Biochemist: The target is an MbcA/ParS/Xre antitoxin family protein from Marinimicrobium.

Target sequence: MNRNEAETSDNEERRRVERLAIHILGGDDISNRWMNAPCKALDGLAPTEALKDTEGVKAVEELLYRIDAGFSA

Starting minibinder: PSAFEYYLSPFELRELIRKMIPELKNENPRLVERLERFIRGGSDSYEDLQTAYELVATNFPEEVERIVRIVRARS

Co-folded model of the target and the binder:
Amino acid sequence: MNRNEAETSDNEERRRVERLAIHILGGDDISNRWMNAPCKALDGLAPTEALKDTEGVKAVEELLYRIDAGFSA
Amino acid sequence: PSAFEYYLSPFELRELIRKMIPELKNENPRLVERLERFIRGGSDSYEDLQTAYELVATNFPEEVERIVRIVRARS
């Protein structure tokens, strides 16, 4: 297993989702506050905590797209 | 006050979000547009209501605290 490549790929995915959050939420400040706050949809994890693994990245990204759509059914 | 300091019913959450919209209009018009869409015809799921609450509570805790008192007094 190549830890350096895995850590670099995880950082790239995390940064991509962070940029997505800034775009969808409309600013750095609101995005940072949301990203660091416990989130019930993430089982009490903050988005920054959830982003530490692949399943969490998908969950945070999906949540951001629900927010972007205005929670449309 | 933290995001989940208060237990609110689905009705109270929706009312809180509706009352927050005028507070946010000049601060974050994009977020307001999404919240307005949500209130008009978005999901009624408690999970979505809690997610919307968390967005406003983490960024505007003093405003949320004030409005929580109003919503709970009317319930």

Structural biologist: All structures here are computed, and every verdict on binding comes from a prediction of the interface, not a measurement.

Biochemist: The first step changes binder leucine 31 to glutamine and alanine 52 to isoleucine. What happens?

Structural biologist: The predicted effect is strongly negative. Leu31, in helix 2, originally grazes target Ile30, while Ala52, in helix 3, rests against target Phe71. The variant has no reliable placement on the target, and neither edit can be singled out.

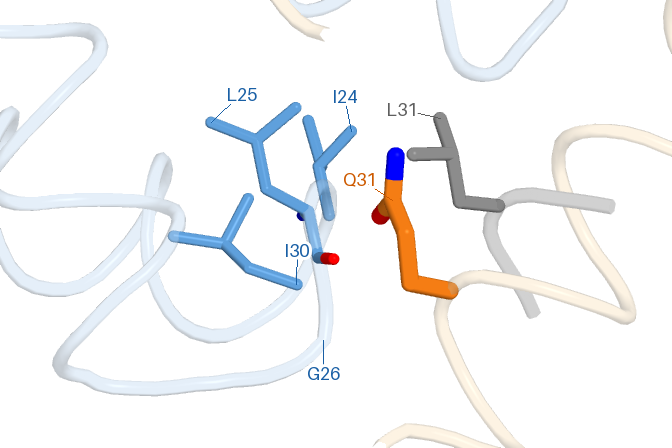
Leucine 31 to glutamine near target Leu25 and Ile30, with the old side chain gray, the new one orange and target residues blue. In every panel, a dashed line is a polar contact in that particular model; the discussion ignores those that don't recur across predictions.

Biochemist: What about leucine 31 to tyrosine with leucine 55 to asparagine?

Structural biologist: That pair underperforms badly in silico. Leu55, in helix 3, normally nestles against target Leu25, Trp34 and Ile67, and now no convincing complex forms. A polar amide probably suits that greasy patch poorly, though the tyrosine may share the blame.

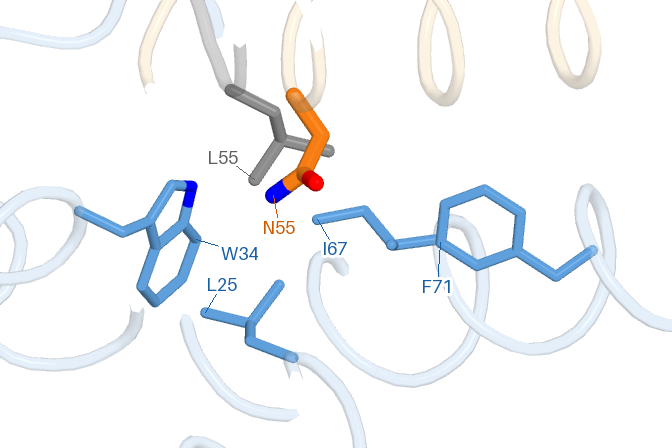
Leucine 55 to asparagine, with target Leu25, Trp34 and Ile67.

Biochemist: And arginine 34 to leucine, in helix 2?

Structural biologist: It is predicted to bind better and becomes the working design. Arg34 lies against target Ile67 and forms a salt bridge with Asp68; leucine gives up the bridge but touches both Leu25 and Ile67. I infer that hydrophobic packing matters more here than charge. Meanwhile, binder Arg30 gains a hydrogen bond to the target's Ile24 backbone, and binder Asn28 loses its bond to the Leu25 backbone.

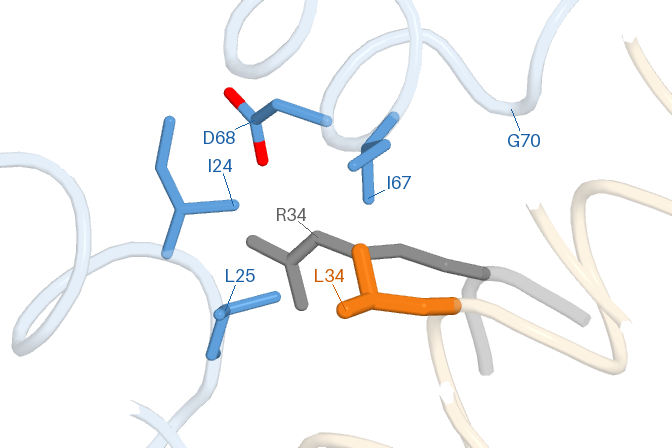
Arginine 34 to leucine, with target Leu25, Ile67 and Asp68.

Biochemist: How does arginine 30 to glutamate fare alongside phenylalanine 38 to methionine?

Structural biologist: Far worse, by prediction, with no dependable pose. In the working design, these helix 2 residues pair with target Asp68 and lean on Phe71, respectively. Glutamate could repel Asp68, and methionine lacks the aromatic ring, so either might be responsible.

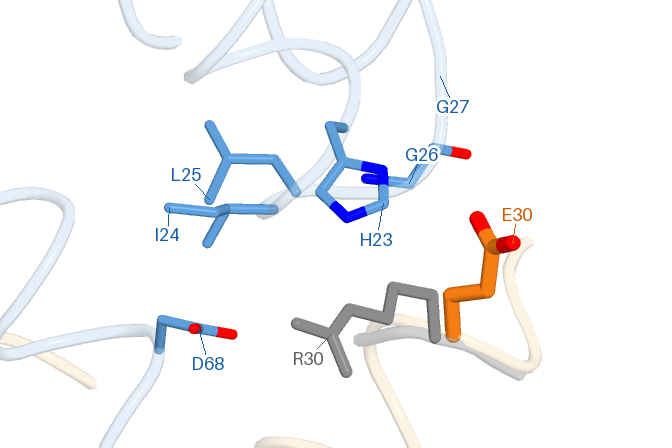
Arginine 30 to glutamate, with target Ile24, Gly26 and Asp68.

Biochemist: Suppose we change leucine 34 to aspartate.

Structural biologist: The predicted effect is sharply negative. Leucine's packing against target Leu25 and Ile67 gives way to an uncertain pose. Aspartate would put a negative charge on a hydrophobic surface near target Asp68, which plausibly explains the collapse.

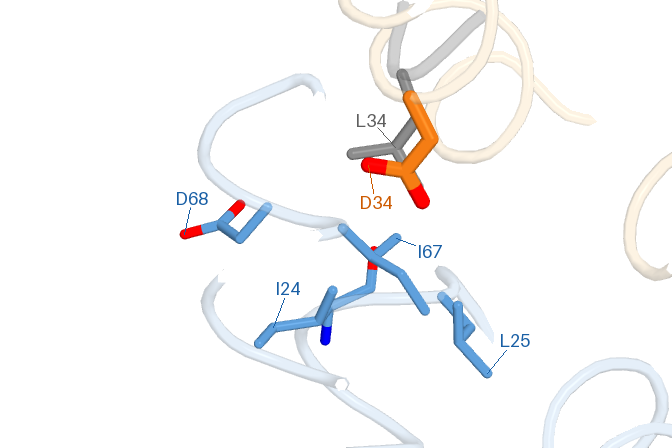
Leucine 34 to aspartate, overlaid on the earlier design's pose, with target Leu25, Ile67 and Asp68.

Biochemist: What comes of arginine 30 to methionine plus aspartate 48 to serine?

Structural biologist: The variant is predicted to bind much worse and cannot be placed reliably. Arg30 pairs with target Asp68, and Asp48, in helix 3, with target Arg66. Neutral replacements can form neither salt bridge, although this step cannot say which matters more.

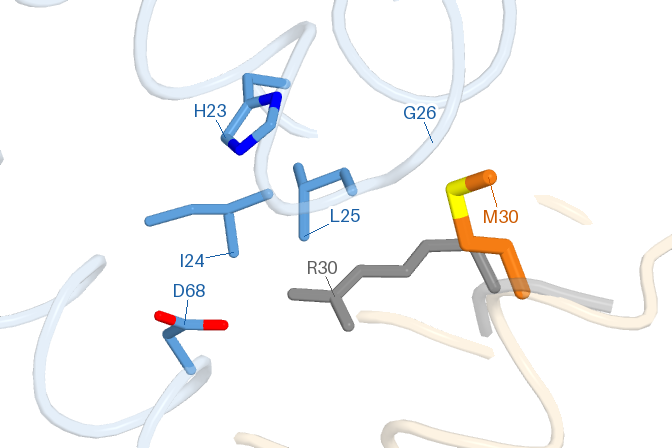
Arginine 30 to methionine, overlaid on the earlier design's pose, with target Ile24 and Asp68.

Biochemist: Now threonine 51 to tyrosine and threonine 58 to tryptophan, both in helix 3?

Structural biologist: They underperform by a wide margin in silico. Thr51 fits against target Ile67 and Phe71, and Thr58 against Ala37. With the large rings, no trustworthy pose emerges, perhaps because one or both crowd the interface.

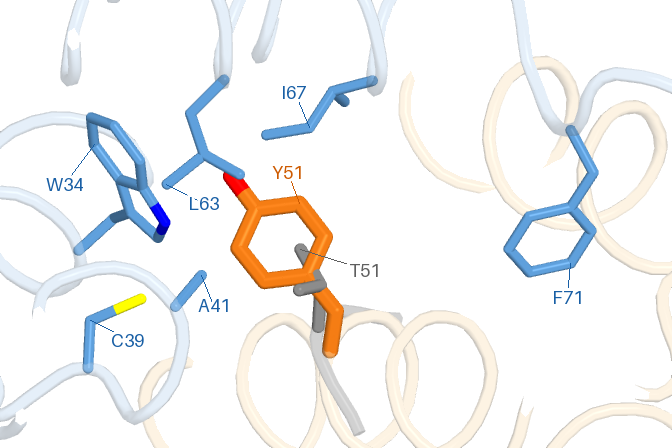
Threonine 51 to tyrosine, with target Trp34, Ile67 and Phe71.

Biochemist: And asparagine 28 to glutamine with asparagine 59 to glutamine?

Structural biologist: The predicted effect is neutral, so the working design stays. Loop residue 28 goes from brushing target Leu25, Gly26 and Ile30 to resting on Ile30. Residue 59, in helix 3, trades its contacts with target Arg33 for a hydrogen bond to the Ile30 backbone. The longer amides seem merely to rearrange contacts.

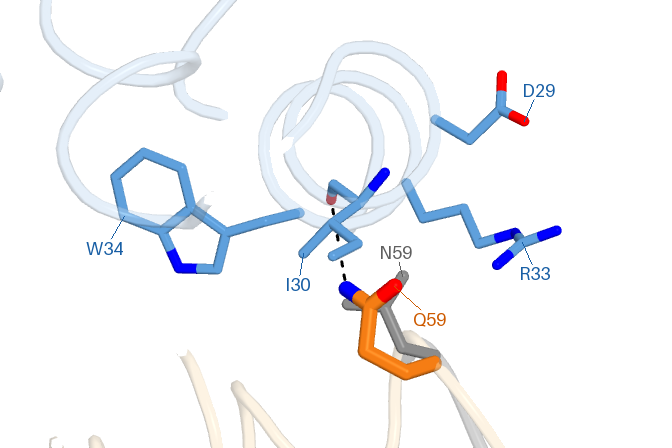
Asparagine 59 to glutamine, with target Ile30 and Arg33.

Biochemist: What does glycine 41 to serine do together with alanine 52 to tyrosine?

Structural biologist: This pair outperforms the working design in silico, and both edits carry forward. Ser41, in helix 2, bonds to the target's Gly70 backbone, where glycine makes no lasting contact. Tyr52 keeps alanine's contact with Phe71, adds packing on Ile67 and hydrogen-bonds to that residue's backbone. Binder Arg37 and Phe38 also reach target Ala69 and Gly70, respectively, though Asn59 loses its bond to Arg33. Either new hydroxyl could help by anchoring exposed target backbone.

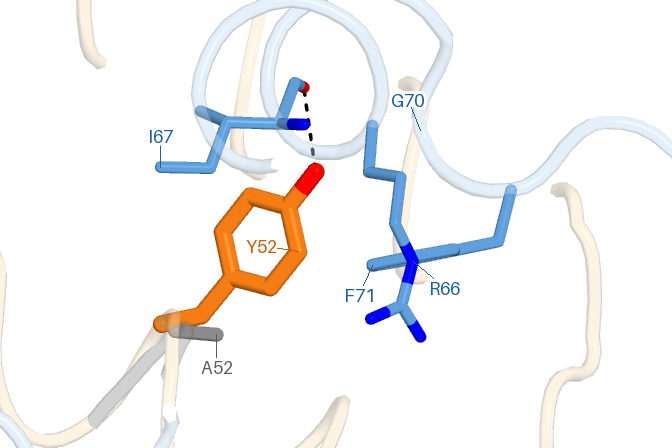
Alanine 52 to tyrosine, with target Ile67 and Phe71.

Biochemist: Next is leucine 34 to aspartate, this time with glutamate 54 to asparagine.

Structural biologist: Predicted binding is far worse, without a credible pose. Leu34 normally covers target Leu25 and Ile67, while Glu54, in helix 3, bonds to the Lys40 backbone. Aspartate alone was already very damaging, so we learn little about position 54.

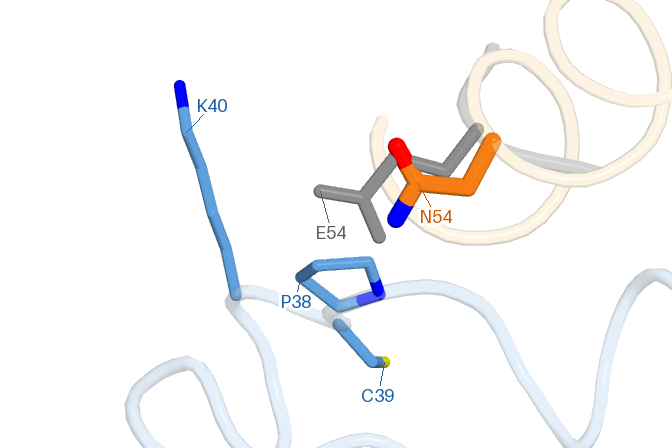
Glutamate 54 to asparagine, overlaid on the earlier design's pose, with target Cys39 and Lys40.

Biochemist: How about phenylalanine 38 to leucine and glutamate 54 to serine?

Structural biologist: The predicted effect is heavily negative. Phe38 lies against target Gly70 and Phe71, whereas leucine only skims Gly70. Serine loses glutamate's bond to the Lys40 backbone, and binder Arg37 leaves target Ala69. Both replacements may simply have too little reach.

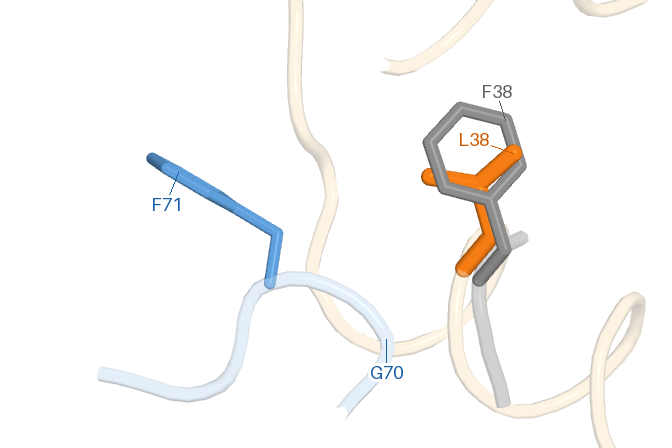
Phenylalanine 38 to leucine, with target Gly70 and Phe71.

Biochemist: And leucine 55 to valine by itself?

Structural biologist: It is predicted to bind worse. Valine still touches target Leu25 and Trp34, but binder Leu34, Arg37 and Phe38 lose contact with target Ile67, Ala69 and Gly70, respectively. Despite new contacts from binder Thr51 and Asn59, the shorter side chain seems to unsettle how helix 2 sits.

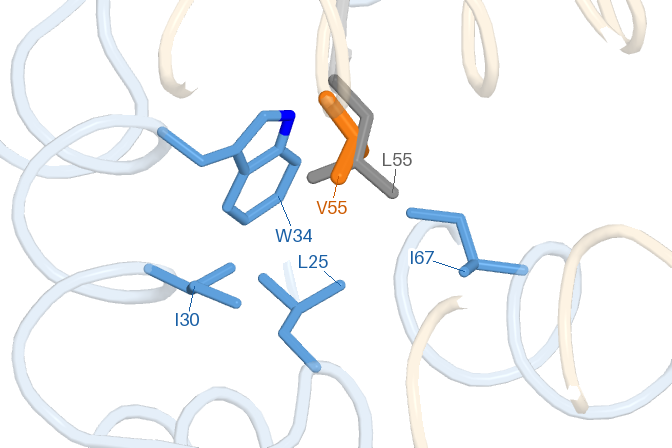
Leucine 55 to valine, with target Leu25 and Trp34.

Biochemist: What follows from aspartate 44 to threonine and threonine 58 to valine?

Structural biologist: The predicted effect is positive, and both enter the working design. Loop residue 44 has no persistent target contact either way. Val58 keeps threonine's contact with target Ala37 and adds Arg33. Replacing a hydroxyl with a methyl may improve packing without extra bulk, but the edits are never tested apart.

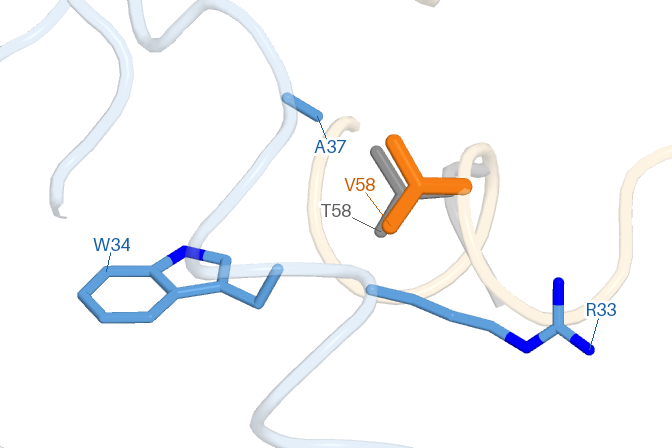
Threonine 58 to valine, with target Arg33 and Ala37.

Biochemist: Then arginine 37 to lysine with asparagine 59 to glycine?

Structural biologist: The result is predicted to bind better, so both are kept. In helix 2, Lys37 retains arginine's bond to the target's Asp68 backbone and its contact with Ala69, dropping the salt bridge but reaching Gly70. Gly59 replaces asparagine's packing on target Ile30 and Arg33 with a bond from its own backbone to Arg33. Binder Val58 bonds to Arg33 likewise, while leaving Ala37; Leu55 reaches target Ile30, and Asn28 regains the Leu25 backbone. Glycine may let helix 3 settle closer, though lysine could contribute too.

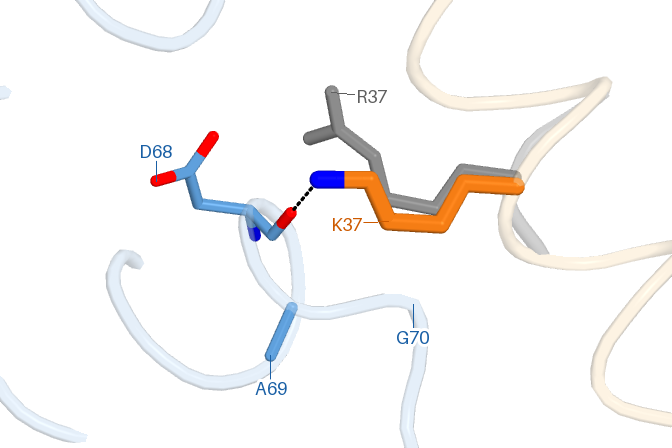
Arginine 37 to lysine, with target Asp68, Ala69 and Gly70.

Biochemist: What about phenylalanine 11 to aspartate, in helix 1?

Structural biologist: Predicted binding is essentially unchanged, and the edit is not adopted. Neither side chain engages the target consistently, which probably explains the tolerance.

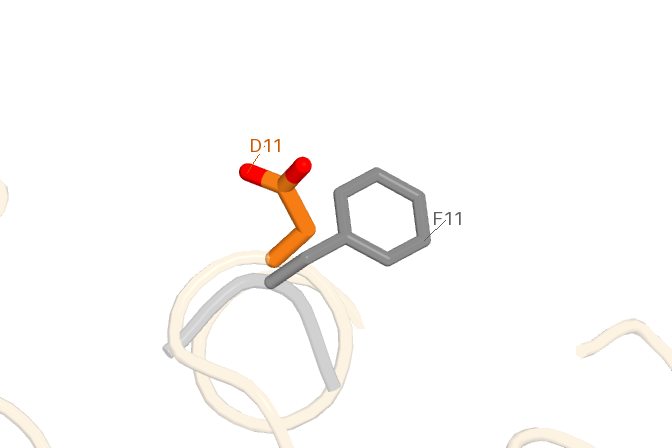
Phenylalanine 11 to aspartate, with no target residue close enough to draw.

Biochemist: And leucine 49 to alanine, in helix 3?

Structural biologist: It underperforms in silico. Neither residue has a stable target contact, so any explanation is indirect. Binder Asn28 loses its bond to target Leu25, and Lys37 leaves Ala69 and Gly70, although new contacts appear, including a salt bridge from Lys37 to Asp68. Leu49 may support the binder's own fold.

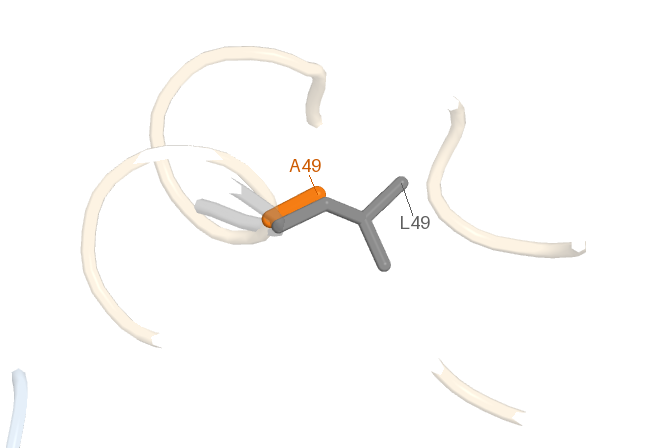
Leucine 49 to alanine, with no target residue near enough to show.

Biochemist: How do asparagine 28 to leucine and phenylalanine 38 to tyrosine do?

Structural biologist: They are predicted to bind far worse. Leu28 touches target Ile30 but loses asparagine's bond to the Leu25 backbone, and Tyr38 only grazes Gly70 and Phe71, where phenylalanine sits firmly. Binder Arg30 and Leu55 also lose packing on target Ile24 and Ile30, respectively. The extra hydroxyl may displace the ring, but the edits cannot be separated.

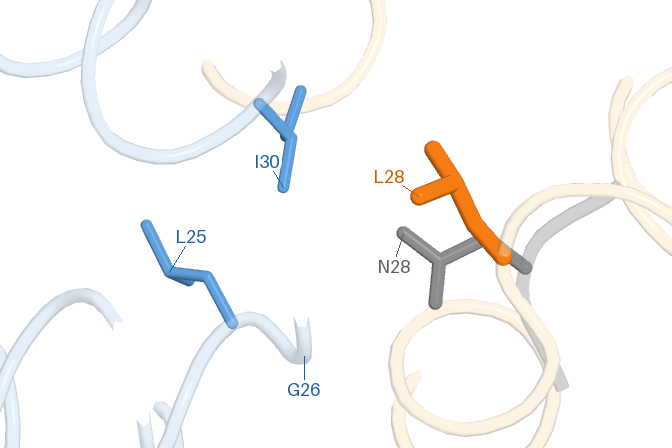
Asparagine 28 to leucine, with target Leu25, Gly26 and Ile30.

Biochemist: Which design comes out best overall?

Structural biologist: The working design carrying Leu34, Lys37, Ser41, Thr44, Tyr52, Val58 and Gly59. It is predicted to bind far better than the start, with a confidently modelled interface.

Final sequence: PSAFEYYLSPFELRELIRKMIPELKNENPRLVELLEKFIRSGSTSYEDLQTYYELVAVGFPEEVERIVRIVRARS

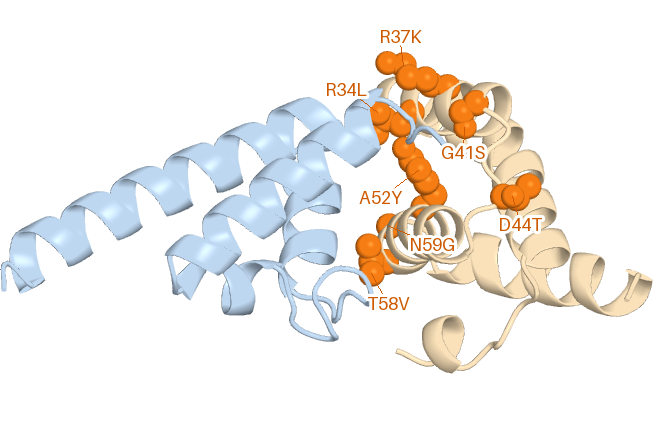
The whole final complex, with the target pale blue, the binder pale orange and side chains that differ from the start as orange spheres.

Biochemist: So what does this target want from a binder?

Structural biologist: The predictions favor hydrophobic cover from helices 2 and 3 over target Leu25, Trp34, Ile67 and Phe71. Single edits support leucine at binder positions 34 and 55, and at 49 away from the interface.

The remaining preferences rest on paired edits. They point to Phe38 and Tyr52 against target Phe71, compact residues at 51 and 58, and glycine at 59 beside target Arg33. Around that core, binder Arg30 and Asp48 complement target Asp68 and Arg66, while Asn28, Lys37, Ser41 and Glu54 hydrogen-bond to target backbone.

Above all, the predictions argue against aspartate at 34 and against shortening Leu55 or Leu49. More tentatively, they discourage large rings at 51 and 58, replacing Leu31 or Phe38, and removing the charges at 30 and 48.